# Nanobody design against a Chitinophaga VOC domain protein

The target was a VOC domain-containing protein from an unclassified Chitinophaga, and the sequence used may represent a single domain. The site comprised two helices with a neighbouring strand and loops.

Target sequence: MDTTVNLDHVGLSVGNLDKMEAWYKTCFNMREIQHLEIESMQVRTVLLQAPNGFKVELIELKNSTREQRFTDPLNAASVQGYGHMALIVIDLHTVFNELINNGALQVIPPSPAVKKGDTYAYVKDLEGNLIELIQNGRQL

Starting nanobody (VHH): QVQLQESGGGLVQPGGSLRLSCAASGSDPNFNSMGWYRQPPGKQREWVATILRSGNALYADSVKGRFAISRDNAKNTVYLQMNDLKPEDTAVYYCNALSEGPDSWGQGTQVTVSS

Predicted structure:
């Protein structure tokens, strides 16, 4: 039996859909590939896709609240569930600095990872959601 | 705590211009962006524009090409230049500062576009 699966997208609840769509498009060069509105449920969504194919679904539900546990990845884990999204980058210092300049909040600056040769960082997006950035180590 | 003070609202005819100002005072070590929202009569508050630390600006589609957001970092002041104003731009405009904790909001300034 073949049980191979591939990631399609990550869903993210946001407080302001239009603003967060603009931000994700700017920071990750994404484009809108779907927009849905379901008035009876007071929900709006957009599905965004980066040039490399990875997707984020932004979900705006009326009266949603921002999660305060995302001060760092360990505190995020204090409530069971998904804590962060992790992205592989080619140049961690460049991507990290560009995100900070575009309004992301620093959580952990570029640092050596436990896996020898890898480096990582954490930021929060414009609404405080955790994003991990990983640069894989030296390739011979 | 960040305190926000808006100014520059008023009555203007269609096609006119206004410049809103938002002065920020106080301190917040996680302060990273400022922007504008508006609440039209009988409607929910909607996002208008955001200026990022880089100086890059993000705009709602309804105001692109007509509004320009800018910031004077030395004065901790954000401006919204509103050109080619239309009756649908009538709203209370709120300044917003995004931080790690609860967002900071100003008191609002009324903009009315009417003949």
């Amino acid at each position: 039996m073949d049980t191979t699966v591939n990631l399609d997208h990550v869903g993210l609840s946001v407080g302001n859909l239009d603003k967060m769509e603009a931000w994700y498009k700017t920071c990750f060069n994404m484009r809108e590939i779907q927009h849905l509105e379901i008035e009876s449920m007071q929900v709006r969504t957009v599905l965004l896709q980066a040039p490399n194919g990875f997707k984020v679904e932004l979900i705006e539900l009326k009266n949603s609240t921002r999660e305060q546990r995302f001060t760092d990845p360990l505190n995020a884990a204090s409530v069971q569930g998904y804590g962060h999204m992790a992205l592989i980058v080619i140049d961690l210092h460049t991507v990290f600095n560009e995100l900070i300049n575009n309004g992301a909040l620093q959580v952990i600056p570029p640092s050596p990872a436990v896996k020898k040769g890898d480096t990582y960082a954490y930021v929060k997006d414009l609404e405080g959601n955790l994003i991990e950035l990983i640069q894989n180590g030296r390739q011979l | 705590q960040v305190q926000l003070q808006e100014s520059g609202g008023g009555l203007v005819q269609p096609g006119g211009s206004l410049r809103l100002s938002c002065a920020a005072s106080g301190s917040d070590p996680n302060f990273n962006s400022m922007g504008w929202y508006r609440q039209p009569p009988g409607k929910q508050r909607e996002w208008v524009a955001t200026i990022l630390r880089s100086g890059n600006a993000l705009y709602a589609d309804s105001v692109k090409g007509r509004f320009a957001i800018s910031r004077d970092n030395a004065k901790n002041t954000v401006y919204l230049q509103m050109n080619d104003l239309k009756p649908e731009d009538t709203a209370v405009y709120y300044c917003n500062a995004l931080s790690e904790g609860p967002d900071s909001w100003g008191q609002g300034t009324q903009v009315t576009v009417s003949s």

Every structure and outcome here came from computation, not experiment. Residues are numbered sequentially along each chain, without an antibody numbering scheme.

Initially, binder Trp47 and Leu58 rested on the target helix bearing Lys19, Ala22 and Trp23. Binder Asn32, Leu52, Ser54 and Asn56 gathered around target Asn101 to Gly103, at the end of the other helix. A script chose the substitutions, all in the binder, and applied them to the template, meaning the best design so far.

## Round 1: S54N + L58Y

In CDR2, Ser54 hydrogen-bonded to the backbone of target Asn101, and Leu58 lay against target Ala22 and Trp23. The pair was predicted to destabilize the complex greatly and was dropped. No reliable pose emerged, perhaps because the larger side chains crowded the helices.

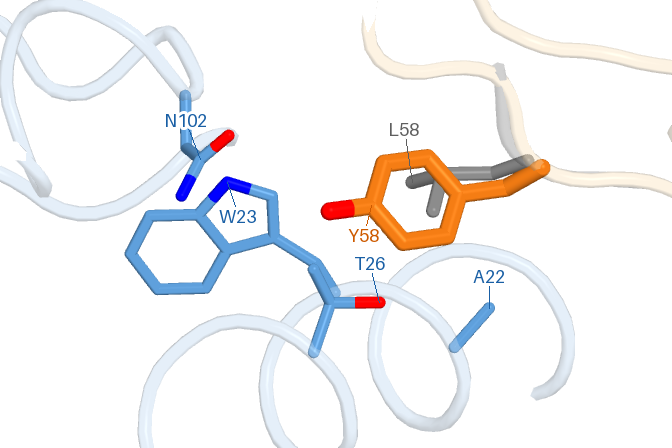
L58Y overlaid on the template's pose near target Ala22, Trp23, Thr26 and Asn102, with the old side chain gray, the new one orange and target residues blue. The close-ups each come from a single predicted structure, whose polar contacts are dashed; the text follows the consensus of the predictions, so the two can differ.

## Round 2: T50S + D103V

Thr50 in CDR2 grazed target Lys19, while Asp103 in CDR3 formed a salt bridge with target Arg66. A large destabilization was predicted, so the template stayed. The variant could not be placed confidently. Valine cannot form a salt bridge, a plausible cost, though T50S may also have contributed.

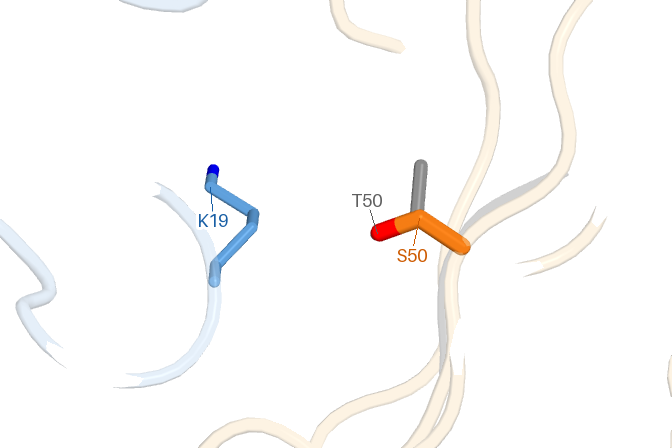
T50S overlaid on the template's pose beside target Lys19.

## Round 3: L52F + L58I + G101L

Leu52 in CDR2 touched target Asn102, Leu58 met target Ala22 and Trp23, and Gly101 in CDR3 skimmed target Arg66 and Gln68. Together, the substitutions were predicted to stabilize the complex greatly, and this variant became the template.

Phe52 covered target Asn102, Gly103 and Leu126, and Ile58 added target Thr26 to leucine's contacts. Binder Leu101 found no steady partner. Broader CDR2 packing probably outweighed the losses, which included the backbone-to-backbone bond between Ser54 and target Asn101, although no substitution was isolated.

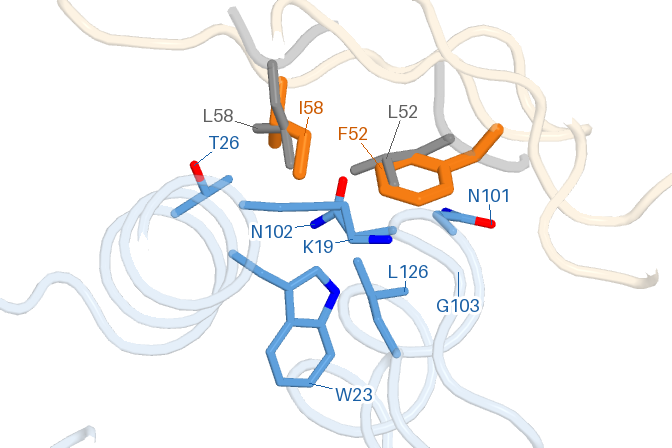
L52F and L58I among target Trp23, Thr26, Asn102, Gly103 and Leu126.

## Round 4: F52L + S54H + I58E

Phe52 spanned target Asn102, Gly103 and Leu126, Ser54 still bonded to target Asn101, and Ile58 sat on target Ala22, Trp23 and Thr26. Replacing them was predicted to destabilize the complex severely, and the template was kept. There was no dependable pose to inspect. Removing the ring and putting charge on a largely nonpolar patch were both likely liabilities.

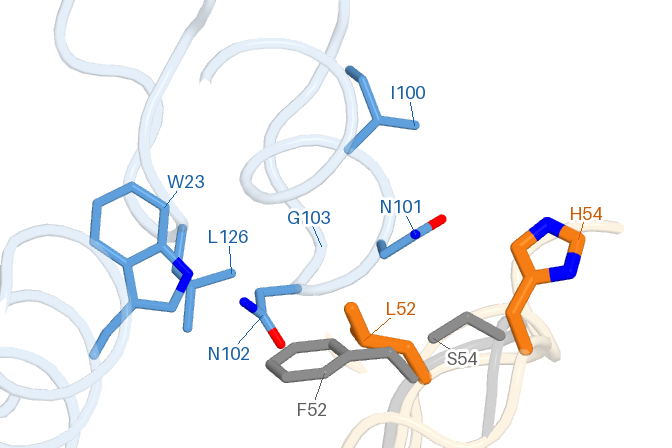
F52L and S54H overlaid on the template's pose near target Asn101, Asn102, Gly103 and Leu126.

## Round 5: F52E + Y59V

The Phe52 ring lay over target Asn102, Gly103 and Leu126, whereas Tyr59 in CDR2 only brushed target Ala22. The prediction was a far less stable complex, and neither substitution was retained. The pose was uncertain, but glutamate would probably be a poor cover for leucine and backbone, since burying its charge is costly.

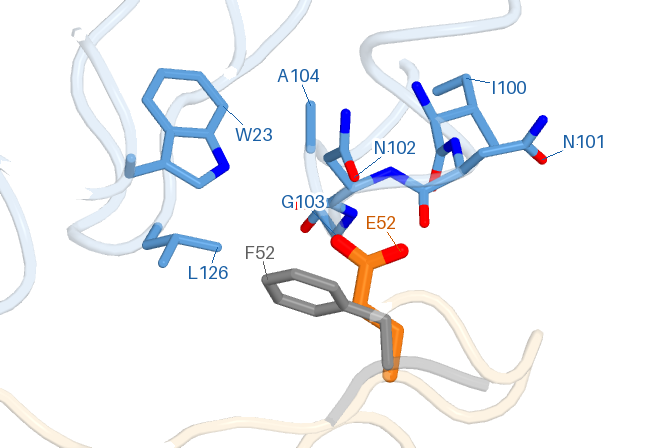
F52E overlaid on the template's pose near target Asn102, Gly103 and Leu126.

## Round 6: N56M + I58F

Asn56 in CDR2 hydrogen-bonded to target Asn102, and Ile58 contacted target Ala22, Trp23 and Thr26. This pair was set aside after it was predicted to destabilize the complex sharply. No trustworthy arrangement was found. Methionine lacks asparagine's bonding amide, and phenylalanine may have been too bulky against the helix.

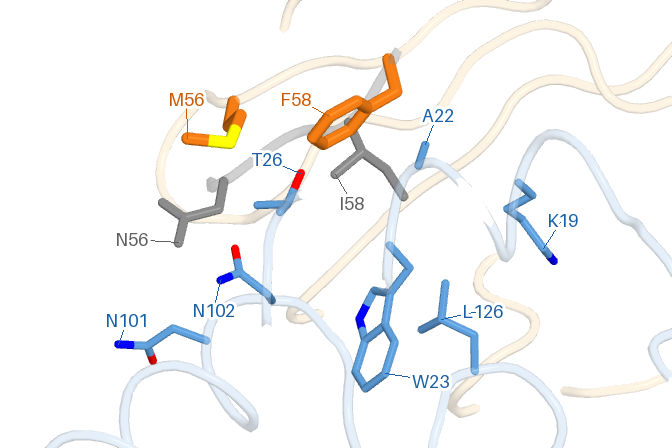
N56M and I58F with target Ala22, Trp23, Thr26 and Asn102.

## Round 7: N56S + I58V

Smaller residues replaced Asn56, the partner of target Asn102, and Ile58, which lay on the helix around target Trp23. Strong destabilization was again predicted, leaving the template in place. The binding geometry was unresolved. Although both substitutions preserved chemical character, the shorter side chains may have failed to reach their partners.

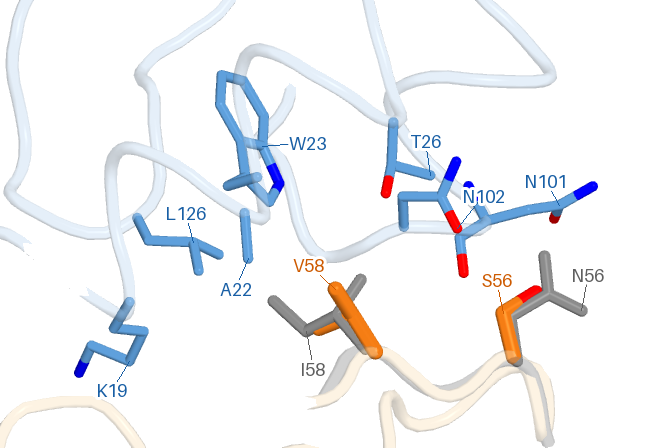
N56S and I58V overlaid on the template's pose near target Ala22, Trp23, Thr26 and Asn102.

## Round 8: P29L + P102V

Neither Pro29 in CDR1 nor Pro102 in CDR3 touched the target consistently. Their replacement was predicted to stabilize the complex, and both substitutions entered the template.

The new side chains also lacked steady contacts. However, binder Thr50 now settled against target Lys19, and binder Leu101 against target Leu105 and Glu127. Proline restricts the backbone, so its removal may have let the loops adjust.

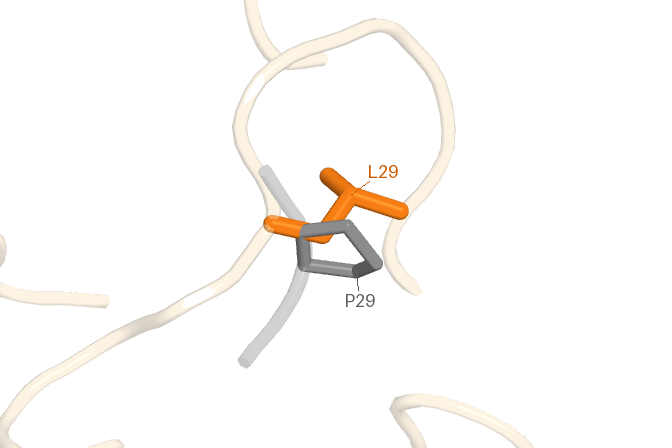
P29L, with no target residue near enough to draw.

## Round 9: S54E + I58T

Ser54 bonded to the backbone of target Asn101, while Ile58 covered target Ala22, Trp23 and Thr26. With a large predicted loss of stability, the variant was discarded. It gave no convincing pose. Glutamate cannot donate a hydrogen bond as serine does, and threonine offers less nonpolar surface than isoleucine; either could have mattered.

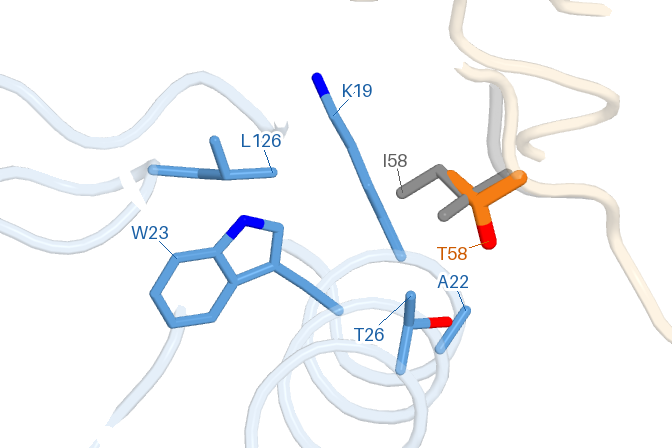
I58T overlaid on the template's pose near target Ala22, Trp23 and Thr26.

## Round 10: F52L + S54T

Phe52 reached target Asn102, Gly103 and Leu126, and Ser54 nestled against target Asn101. The substitutions were predicted to destabilize the complex heavily and were not carried forward. No pose could be assigned with confidence. Leucine had covered less of the target in the starting design, suggesting lost packing, and threonine's extra methyl may have disturbed the neighbouring fit.

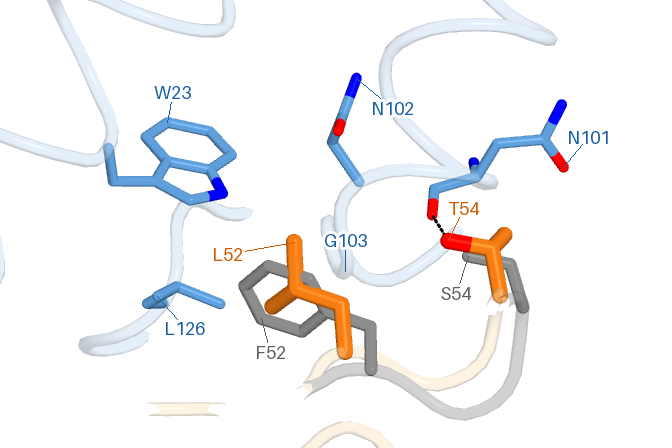
F52L and S54T with target Asn101, Asn102, Gly103 and Leu126.

## Round 11: R53A + A57T + E100N

Arg53 and Ala57 in CDR2 and Glu100 in CDR3 had no lasting target contacts in this template. Predicted stability was essentially unchanged, and the template stood. The replacements made no steady contacts either, consistent with positions outside the core interface.

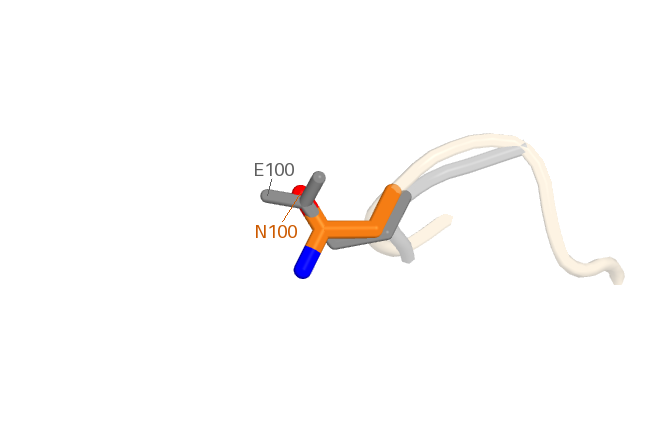
E100N, with no target residue within drawing range.

## Round 12: D28G + L98D

Asp28 in CDR1 had no regular target partner, and Leu98 in CDR3 made only glancing contact with target Leu126. The pair was predicted to stabilize the complex, giving a new template.

Neither new residue engaged the target steadily. Binder Asn32 regained its hydrogen bond to the backbone of target Gly103, and binder Glu100 returned to target Leu105, while binder Leu101 left target Leu105, Glu127 and Gly128. Loop rearrangement may have helped, but the contacts did not clearly explain the gain.

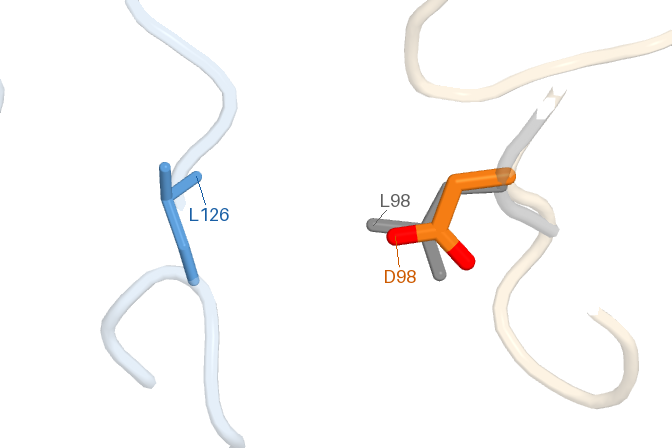
L98D beside target Leu126.

## Round 13: F52Y + I58Y

Tyrosines replaced Phe52, over target Asn102, Gly103 and Leu126, and Ile58, over target Ala22, Trp23 and Thr26. The complex was predicted to be greatly destabilized, so the template remained.

Tyr52 kept the same partners. Tyr58 gained a hydrogen bond to target Asn102 but lost target Trp23. The bond may not have repaid the lost nonpolar packing, or the Tyr52 hydroxyl may have been costly to bury.

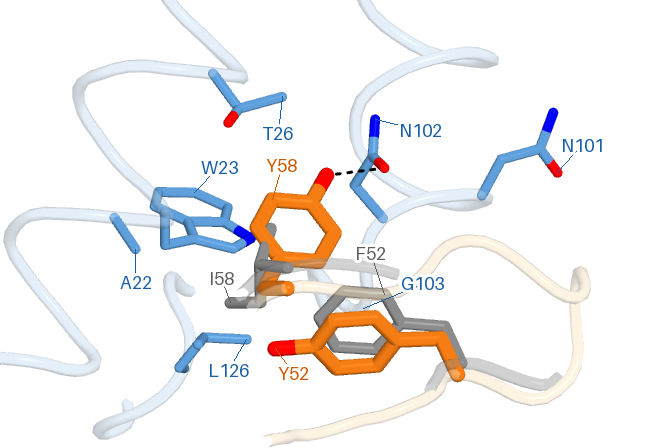
F52Y and I58Y with target Ala22, Trp23, Thr26, Asn102 and Leu126.

## Round 14: S54T + N56R + I58P

Ser54 and Asn56 bonded to target Asn101 and Asn102, respectively, and Ile58 lay across target Ala22, Trp23 and Thr26. A steep drop in predicted stability ruled this combination out.

Thr54 bonded to target Asn102 instead, Arg56 reached the backbone of target Thr26, and Pro58 retained only target Ala22. Binder Phe52 picked up target Trp23, but binder Asn32 lost its backbone partner. The rerouted bonds apparently could not replace the original network and helix coverage.

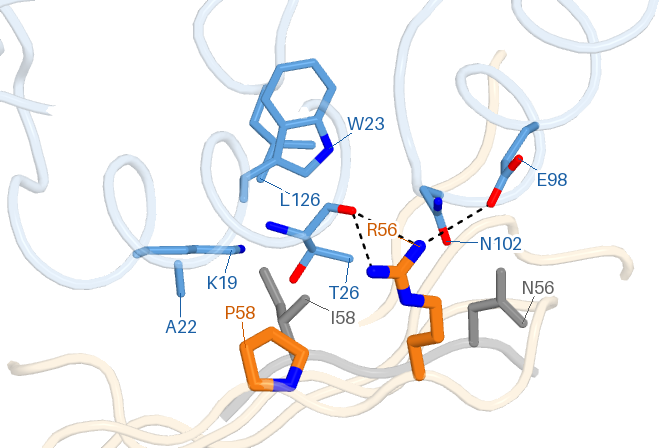
N56R and I58P with target Ala22, Trp23, Thr26 and Asn102.

## Round 15: N32W + I58E

Asn32 in CDR1 bonded to the backbone of target Gly103, and Ile58 occupied the patch around target Trp23. These substitutions were predicted to destabilize the complex greatly and were rejected.

The pose shifted. Trp32 met target Asn102, Gly103 and Leu126, Phe52 moved onto the former Ile58 patch, and Glu58 touched target Ala22 and Lys25. Binder Trp47 lost target Lys19 and Ala22, and Thr50 also left that lysine. Added bulk and charge probably displaced the binder.

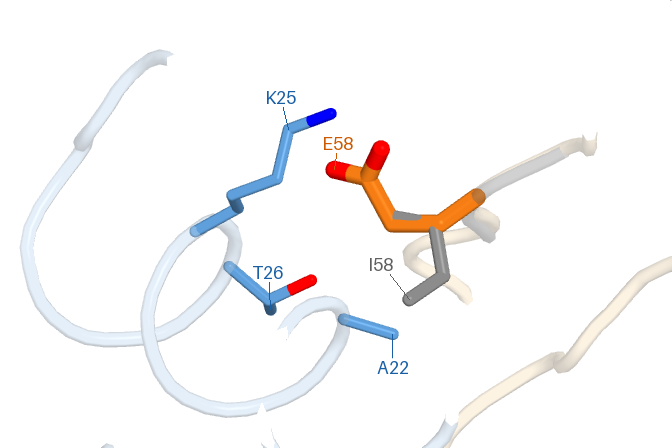
I58E near target Ala22, Lys25 and Thr26, with the template overlaid on the new pose.

## Round 16: N32S + S33A + V102P

Asn32 held the backbone of target Gly103, while Ser33 in CDR1 and Val102 in CDR3 had no persistent target contacts. Destabilization was predicted, and the template was retained.

None of the new residues contacted the target steadily. Binder Thr50 and Glu100 also parted from target Lys19 and Leu105, respectively. Serine was probably too short for the bond, and the restored proline may have partly reversed round 8.

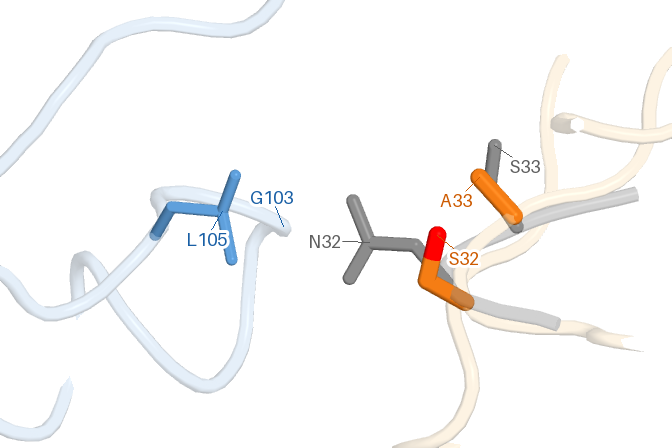
N32S and S33A near target Gly103 and Leu105.

## Final design and the target's preferences

The round 12 design was the best overall, with a complex predicted to be far more stable than the starting one. It carried D28G + P29L + L52F + L58I + L98D + G101L + P102V.

Final sequence: QVQLQESGGGLVQPGGSLRLSCAASGSGLNFNSMGWYRQPPGKQREWVATIFRSGNAIYADSVKGRFAISRDNAKNTVYLQMNDLKPEDTAVYYCNADSELVDSWGQGTQVTVSS

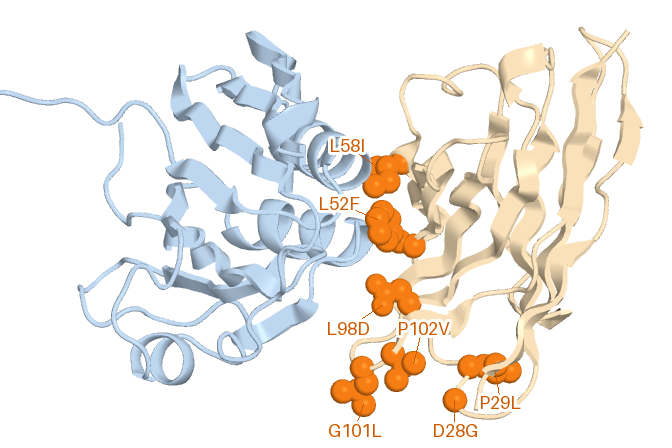
The final complex, with the target pale blue, the binder pale orange and side chains differing from the start as orange spheres.

The predictions favored an interface centred on CDR2, with phenylalanine at binder position 52 over target Asn102, Gly103 and Leu126, and isoleucine at 58 on target Ala22, Trp23 and Thr26. Compact polar residues supplied the hydrogen bonds: binder Asn32 and Ser54 to the backbones of target Gly103 and Asn101, and binder Asn56 to target Asn102. Framework Trp47 and CDR2 Thr50 supported the helix around target Lys19, and binder Glu100 rested on target Leu105.

Variants with aromatic, charged or smaller residues at binder position 58, more polar residues at 52, or replacements at 32, 54 or 56 were all disfavored, although substitutions always came in groups, so individual blame remained an inference. Once this core was in place, the predictions favored preserving it and varying CDR1 and CDR3 residues with little direct target contact.